# Minibinder mutations against an alpha/beta hydrolase

The target is an alpha/beta hydrolase family protein from Alphaproteobacteria.

Target sequence: MPDYMHRALLAAYLQTAAHNTMIPETIEIYSAPWLGTTGQPAFYRQIAQMDQMYTDEVEPLYRPLDCPVRVLWGQEDNWIPAAKGDALAALISNTSCTHIQCAGHLVQEDRPEAIVAAILNQIQTSTPS

Starting binder sequence: MRVIILTFKNEEKYEKYVEEEDKDFEDFDNEWLKGLLSEKTIGLLEEKGFEILDVKVKKKRVGNTLVIRNEIVIKSKDGEKFPVVIFEEIIPQ

Predicted structure:
């Protein structure tokens, strides 16, 4: 595919991962791995494999022992449904999934403050309110 | 991308976890990812009065998914240290 057409397709694809409109500079950051003679073929191989259950392959990675765990998932995630987060949390005993409103697949782009709030909530043992 | 957050009250448990749980994680010093979770998260934590003592970013490919592991040590205004591990999943490169 010509580079300009690939860039247009890639930008449209990446924007579906976020709830908020990403500025062009942010789009370029996420596009970079999928550009050029190595990146463009890798992107289309990934798209051809969209029916795979990617979440299930990484689940063994997230079974830490003896520490608090929190799962965050964007409620507006158009790539992987937020209900998958509930299933993951059930596999990781003693945790729950927090669904983040107004956040898509890229939670760090849409609601970075929710990530910080979750970290601070977990490390607090006693907080005057 | 989903976010999974692990917190540790004990540096010994944190060090054991990062050394034992997955030796296949590689150091990740990629300029294009610096604008992702760690920089935005660090900036917001600093605004709330926390100090960032250490940031390590590592990667591992699991199937068609690139998993990023952020290993962050934050310090409260009272001087207490909190190691945090944050997993992010990125569609493969």

All structures and effects described here come from a structural model and are predictions, untested by experiment.

## R2K/L45Y

Binder R2 lies against target W73 and L88, and L45, in the binder's second helix, against target V116 and L120. Computed binding is essentially unchanged, so the starting design remains the parent sequence. K2 keeps the same neighbors, suggesting that either long, basic side chain serves here. Y45 also reaches target I119, without evident benefit.

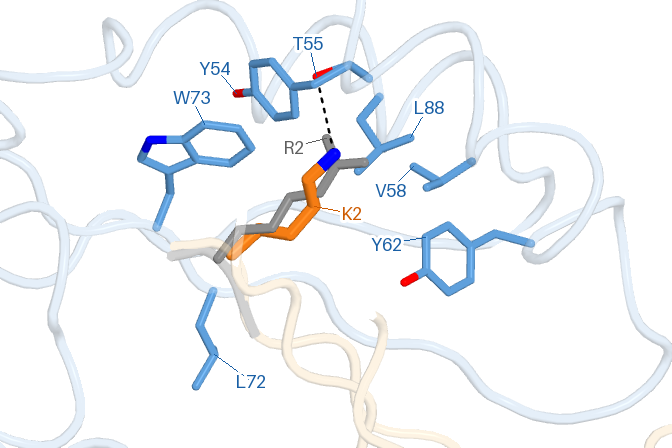
R2K near target Y62, W73 and L88, with the old side chain gray, the new one orange and target residues blue. Dashes in these pictures mark polar contacts in a single prediction; the discussion ignores those that don't recur across predictions.

## W32F/V62L

W32, in the second helix, rests on target P33, and V62, in the second strand, on target E57 and V58. The calculation has no preference, and neither mutation is kept. F32 only grazes target I29 and A32, while L62 meets target V58 and L61, apparently trading one modest contact for another.

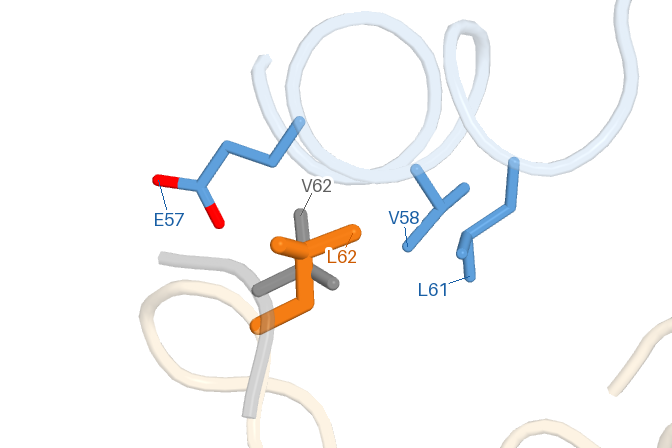
V62L beside target E57, V58 and L61.

## L37F/N64T

Helix residue L37 brushes target Q108, and loop residue N64 lies on target Y54. Predicted binding holds steady, and the parent sequence stays. The larger F37 settles against Q108, but T64 only skims Y54 and its surroundings, so gain and loss may cancel.

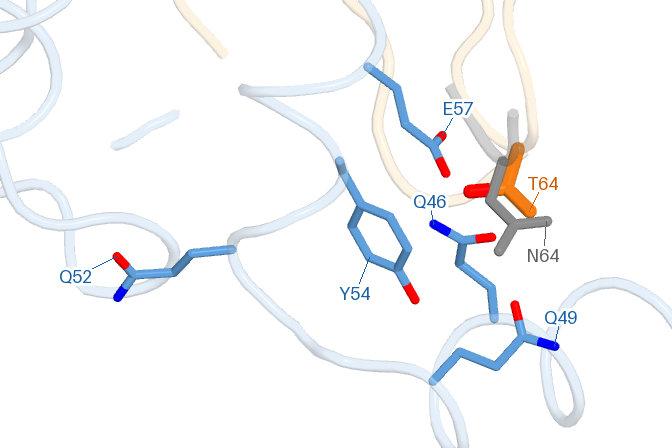
N64T near target Q46, Q49, Y54 and E57.

## R2M/T7V/P92L

R2 contacts target W73 and L88. T7, in the first strand, hydrogen-bonds to target Q122 and the P68 backbone, while P92, near the C-terminus, touches target Q46. This variant is an equally good predicted binder and is set aside. M2 adds target Y62 and V71, and L92 reaches target Y13, W34 and W79. V7 touches target Q122 and I123 but lacks the hydrogen bonds, which may offset the extra nonpolar contact.

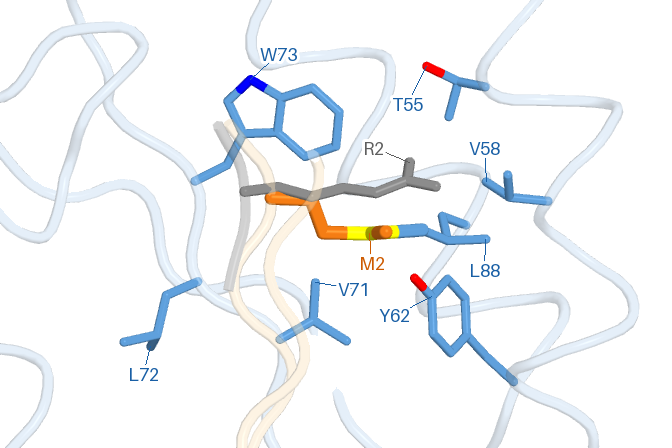
R2M among target Y62, V71, W73 and L88.

## T41S/F82V/F87L

Helix residue T41 sits at the fringe of target I115 and V116. In the fourth strand, F82 meets target I123 and F87 meets target Y62. Computed binding hardly moves, and nothing is carried forward. S41 stays peripheral, while V82 and L87 keep their partners, so neither site seems to require a ring.

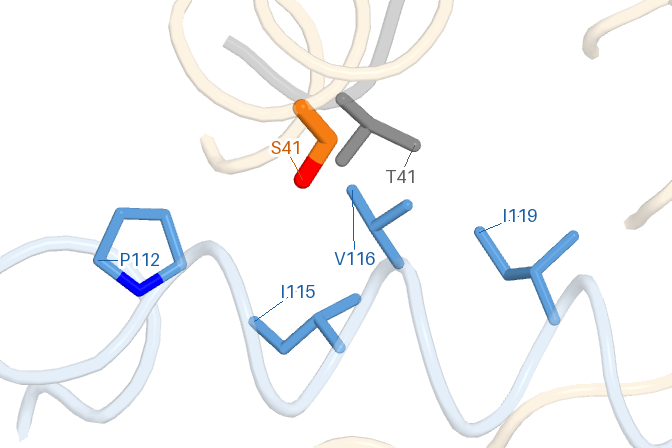
T41S near target P112, I115 and V116.

## I4V/T65V/P92F

I4, in the first strand, contacts target Y62 and L88. T65, in the third, touches target V58, and P92 touches target Q46. The variant is predicted to bind more tightly and becomes the parent sequence.

V4 retains Y62, and V65, with a methyl replacing the hydroxyl, spreads onto target Y54 and T55. F92 keeps Q46 and adds target Y13, W34 and W79, an aromatic cluster well suited to a phenyl ring. Better nonpolar burial is a plausible cause, though no mutation can be credited alone. Leucine reached the same cluster earlier without a net gain.

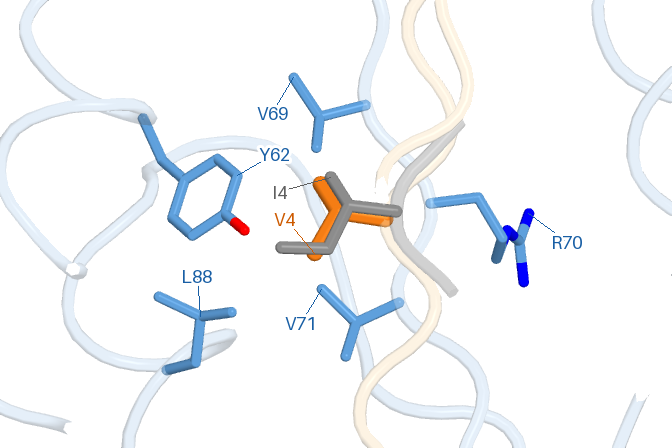
I4V near target Y62, V69 and L88.

## M1G/T7V

In the new parent sequence, M1 lies against target H105, L106 and V107, and its backbone hydrogen-bonds to target D77 and H105. T7 still bonds to target P68 and Q122. Computed binding goes up, and both mutations are carried forward.

G1 retains only the backbone bonds to H105, while V7 exchanges its hydrogen bonds for packing on target I119 and Q122. Binder R2 gains hydrogen bonds to target Y54 and the L88 backbone, perhaps because a flexible glycine lets the terminus settle differently. T7V appeared earlier in a neutral variant, so its own share is uncertain.

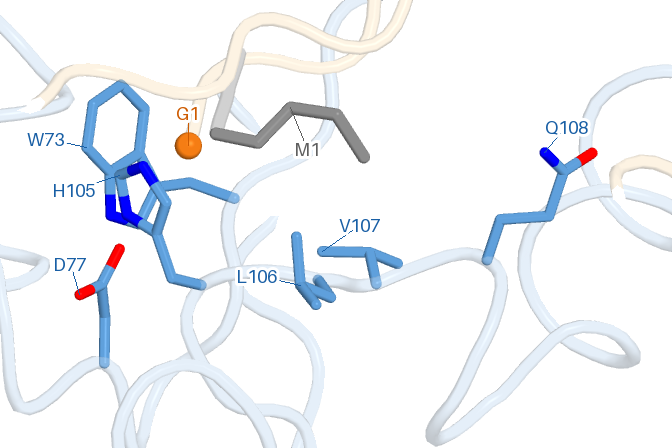
M1G beside target D77, H105, L106 and V107.

## I5V/L45Y/E89R

I5 pairs with the backbone of target R70 and contacts target L72 and I115. L45 touches target V116, and E89, in the fourth strand, hydrogen-bonds to target Y54 and Y62. The calculation disfavors this variant, which is dropped.

V5 keeps the pairing but shifts to target I119, and Y45 adds target L120. R89 forms a salt bridge with target E59 but loses the tyrosine bonds, and binder R2 loses its bonds to target Y54 and L88. Since L45Y was tolerated before, the shorter V5 or the charge reversal is the likelier cause.

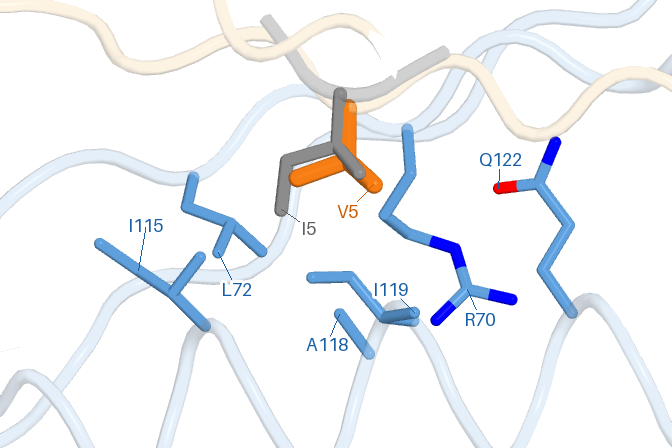
I5V near target R70, L72, I115 and I119.

## V65L/F82M

V65 sits against target Y54 and V58, and F82 against target I123. The result is a far poorer predicted binder, and the parent sequence stands. M82 keeps I123, but L65 touches only target T55, and binder R2 again loses hydrogen bonds. A compact, beta-branched residue probably fits position 65 better, although the methionine may contribute.

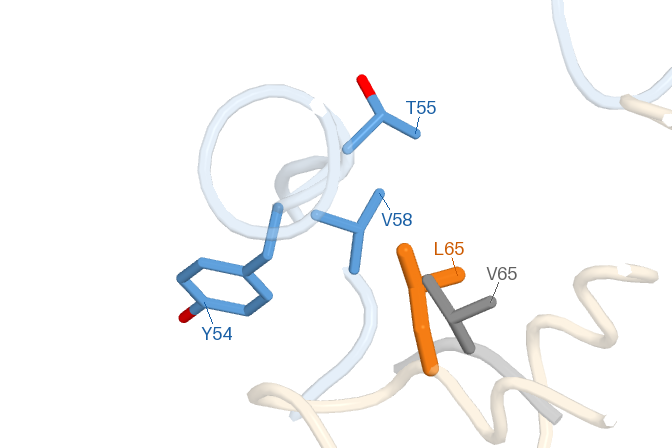
V65L beside target Y54, T55 and V58.

## K40Q/L44W/F82I

In the second helix, K40 touches target P112 and hydrogen-bonds to the target E109 backbone, while L44 covers target P112, E113 and V116. F82 meets target I123. Computed binding goes down, so none is kept. Q40 loses the hydrogen bond, W44 finds no new partner despite its bulk, and I82 retains I123. Removing a positive charge near the target's glutamates may be part of the cost.

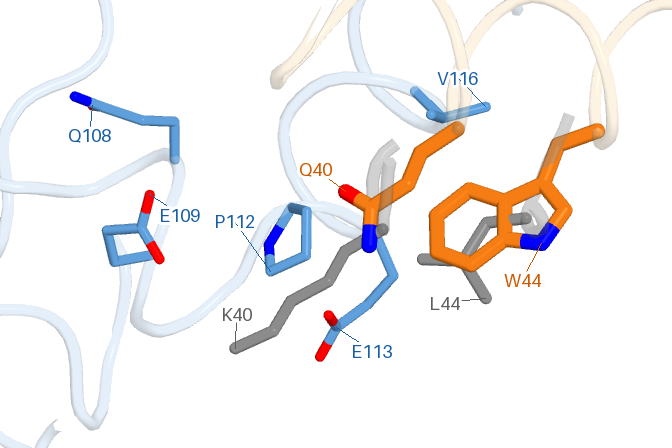
L44W and K40Q facing target E109, P112, E113 and V116.

## V3Y/N64L

V3 pairs with the backbone of target L72 and nestles among target L72, V107 and I115. N64 now touches target Q52. This variant is predicted to bind much more weakly and is discarded.

Y3 keeps those contacts and adds a hydrogen bond to the V107 backbone, yet neighboring binder R2 loses target Y54, V71 and its bond to L88. The bulky ring may displace the start of the strand. L64 also puts a nonpolar group against polar target Q49 and D51, which could add to the penalty.

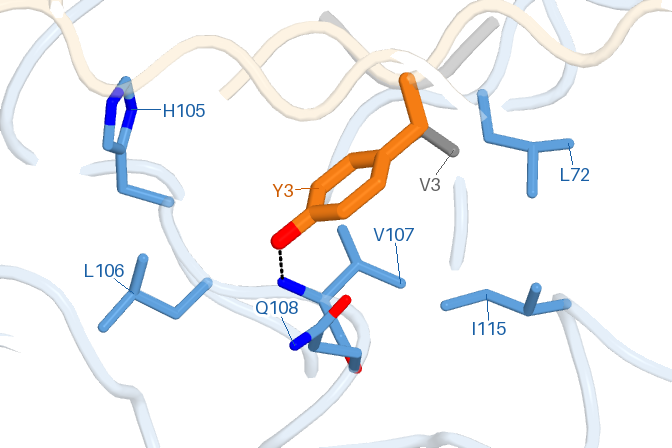
V3Y among target L72, V107 and I115.

## L36Y/V84L/E88R

Helix residue L36 touches target I29. In the fourth strand, V84 meets target I119, and E88 hydrogen-bonds to the backbone of target V107 and Q108. Predicted binding weakens, leaving the parent sequence in place.

Y36 gains hydrogen bonds to target T26 and E109, and L84 keeps I119, but R88 merely rests on Q108. A carboxylate can accept hydrogen bonds from backbone amides whereas arginine cannot, a loss that may outweigh the gains.

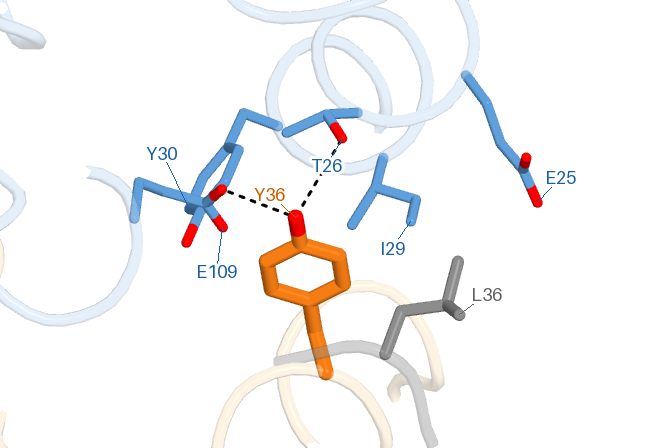
L36Y near target T26, I29 and E109.

## R2Y/I91L

R2 now forms a salt bridge with target E59, hydrogen-bonds to target Y54 and the L88 backbone, and lies along target V71, W73, L88 and I92. I91, in the fourth strand, contacts target Y54, I80 and H105. The variant is a poorer predicted binder and is not kept.

Y2 hydrogen-bonds to target Y62 but loses arginine's polar links, a likely cost. L91 packs as before, with its backbone bond moving from target H105 to Q46.

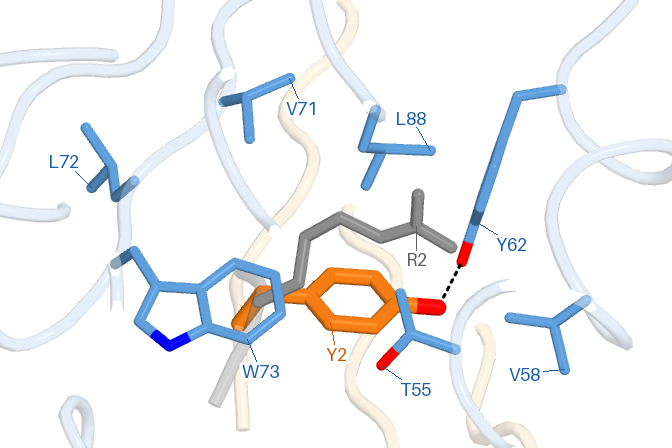
R2Y among target V58, Y62, W73 and L88.

## V4I/F82Y

V4 contacts target Y62 and I92, and F82 contacts target I123. The pair is disfavored by the calculation and dropped. I4 trades I92 for target L88, and binder R2 loses its bond to that residue's backbone, hinting at crowding. Y82 retains I123, though its hydroxyl may suit this nonpolar site poorly.

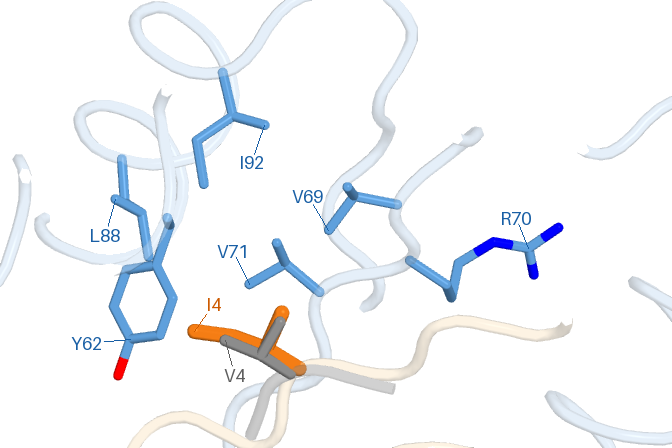
V4I near target Y62, L88 and I92.

## R2H/L6I/N70F

R2 has its polar links to target Y54, E59 and L88. L6 contacts target L65, C67 and V69, while N70, in the third strand, grazes target Q108. Computed binding falls, and the parent sequence is retained.

H2 keeps only packing on target W73 and L88, I6 loses C67, and F70 finds no stable partner. Histidine is probably too short and too weakly charged to replace arginine in this setting.

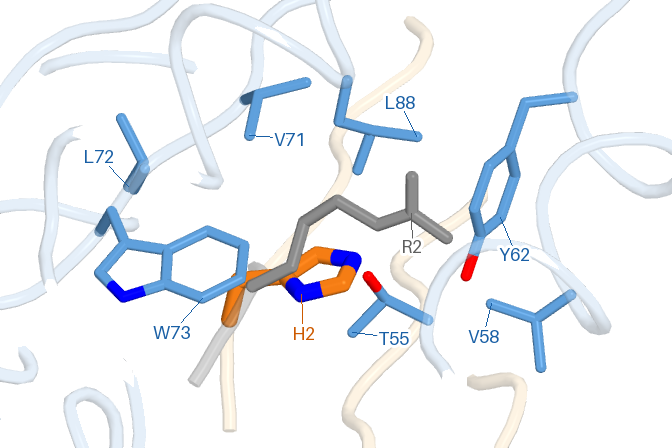
R2H near target Y62, W73 and L88.

## K59R/F87M/E88Q

K59, in the second strand, touches target P33, and F87 touches target Y62. E88 bonds to the backbone of target V107 and Q108. The variant is predicted to bind more weakly and is not adopted.

R59 scarcely reaches P33, M87 keeps Y62, and Q88 loses the backbone bonds. As with E88R, this suggests that the carboxylate matters, though neither mutation was tried alone.

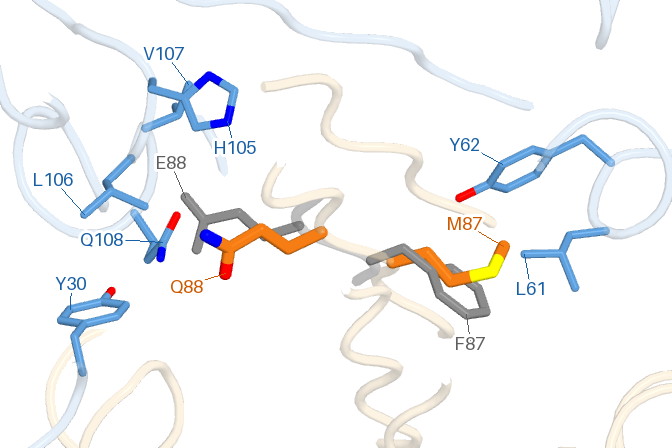
E88Q and F87M near target Y62, V107 and Q108.

## Resulting design

The best design carries M1G/I4V/T7V/T65V/P92F. It is predicted to bind much more tightly than the starting design, with a confidently modelled interface.

Final sequence: GRVVILVFKNEEKYEKYVEEEDKDFEDFDNEWLKGLLSEKTIGLLEEKGFEILDVKVKKKRVGNVLVIRNEIVIKSKDGEKFPVVIFEEIIFQ

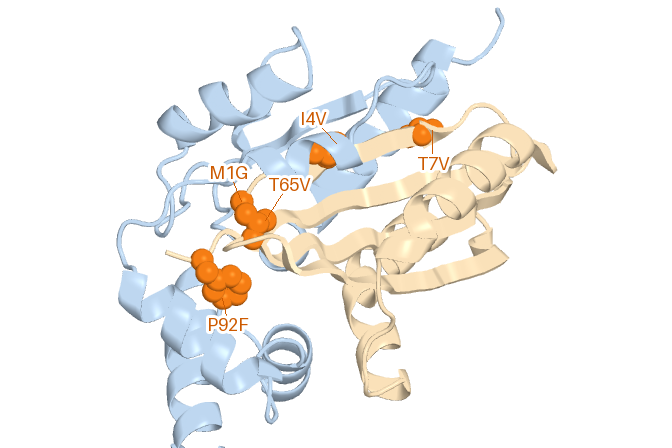
The final complex, with the target pale blue, the binder pale orange and side chains that differ from the start as orange spheres.

## What the predictions favor

The predictions favor a first binder strand paired with target R70 and L72, with valine at positions 3, 4 and 7, isoleucine at 5 and glycine at the terminus. Compact V65 suits target Y54 and V58, and aromatic F92 suits target Y13, W34 and W79. Binder L44, L45 and F82 cover the nonpolar helix face from target V116 to I123.

The favored polar residues are binder R2, reaching target Y54, E59 and L88; K40, at target E109; E88, at the backbone of target V107 and Q108; and E89, at target Y54 and Y62. The calculation argues against replacing these once their hydrogen bonds are established, and against enlarging positions 3, 4 or 65. Because mutations came in groups, these preferences for single positions remain inferences.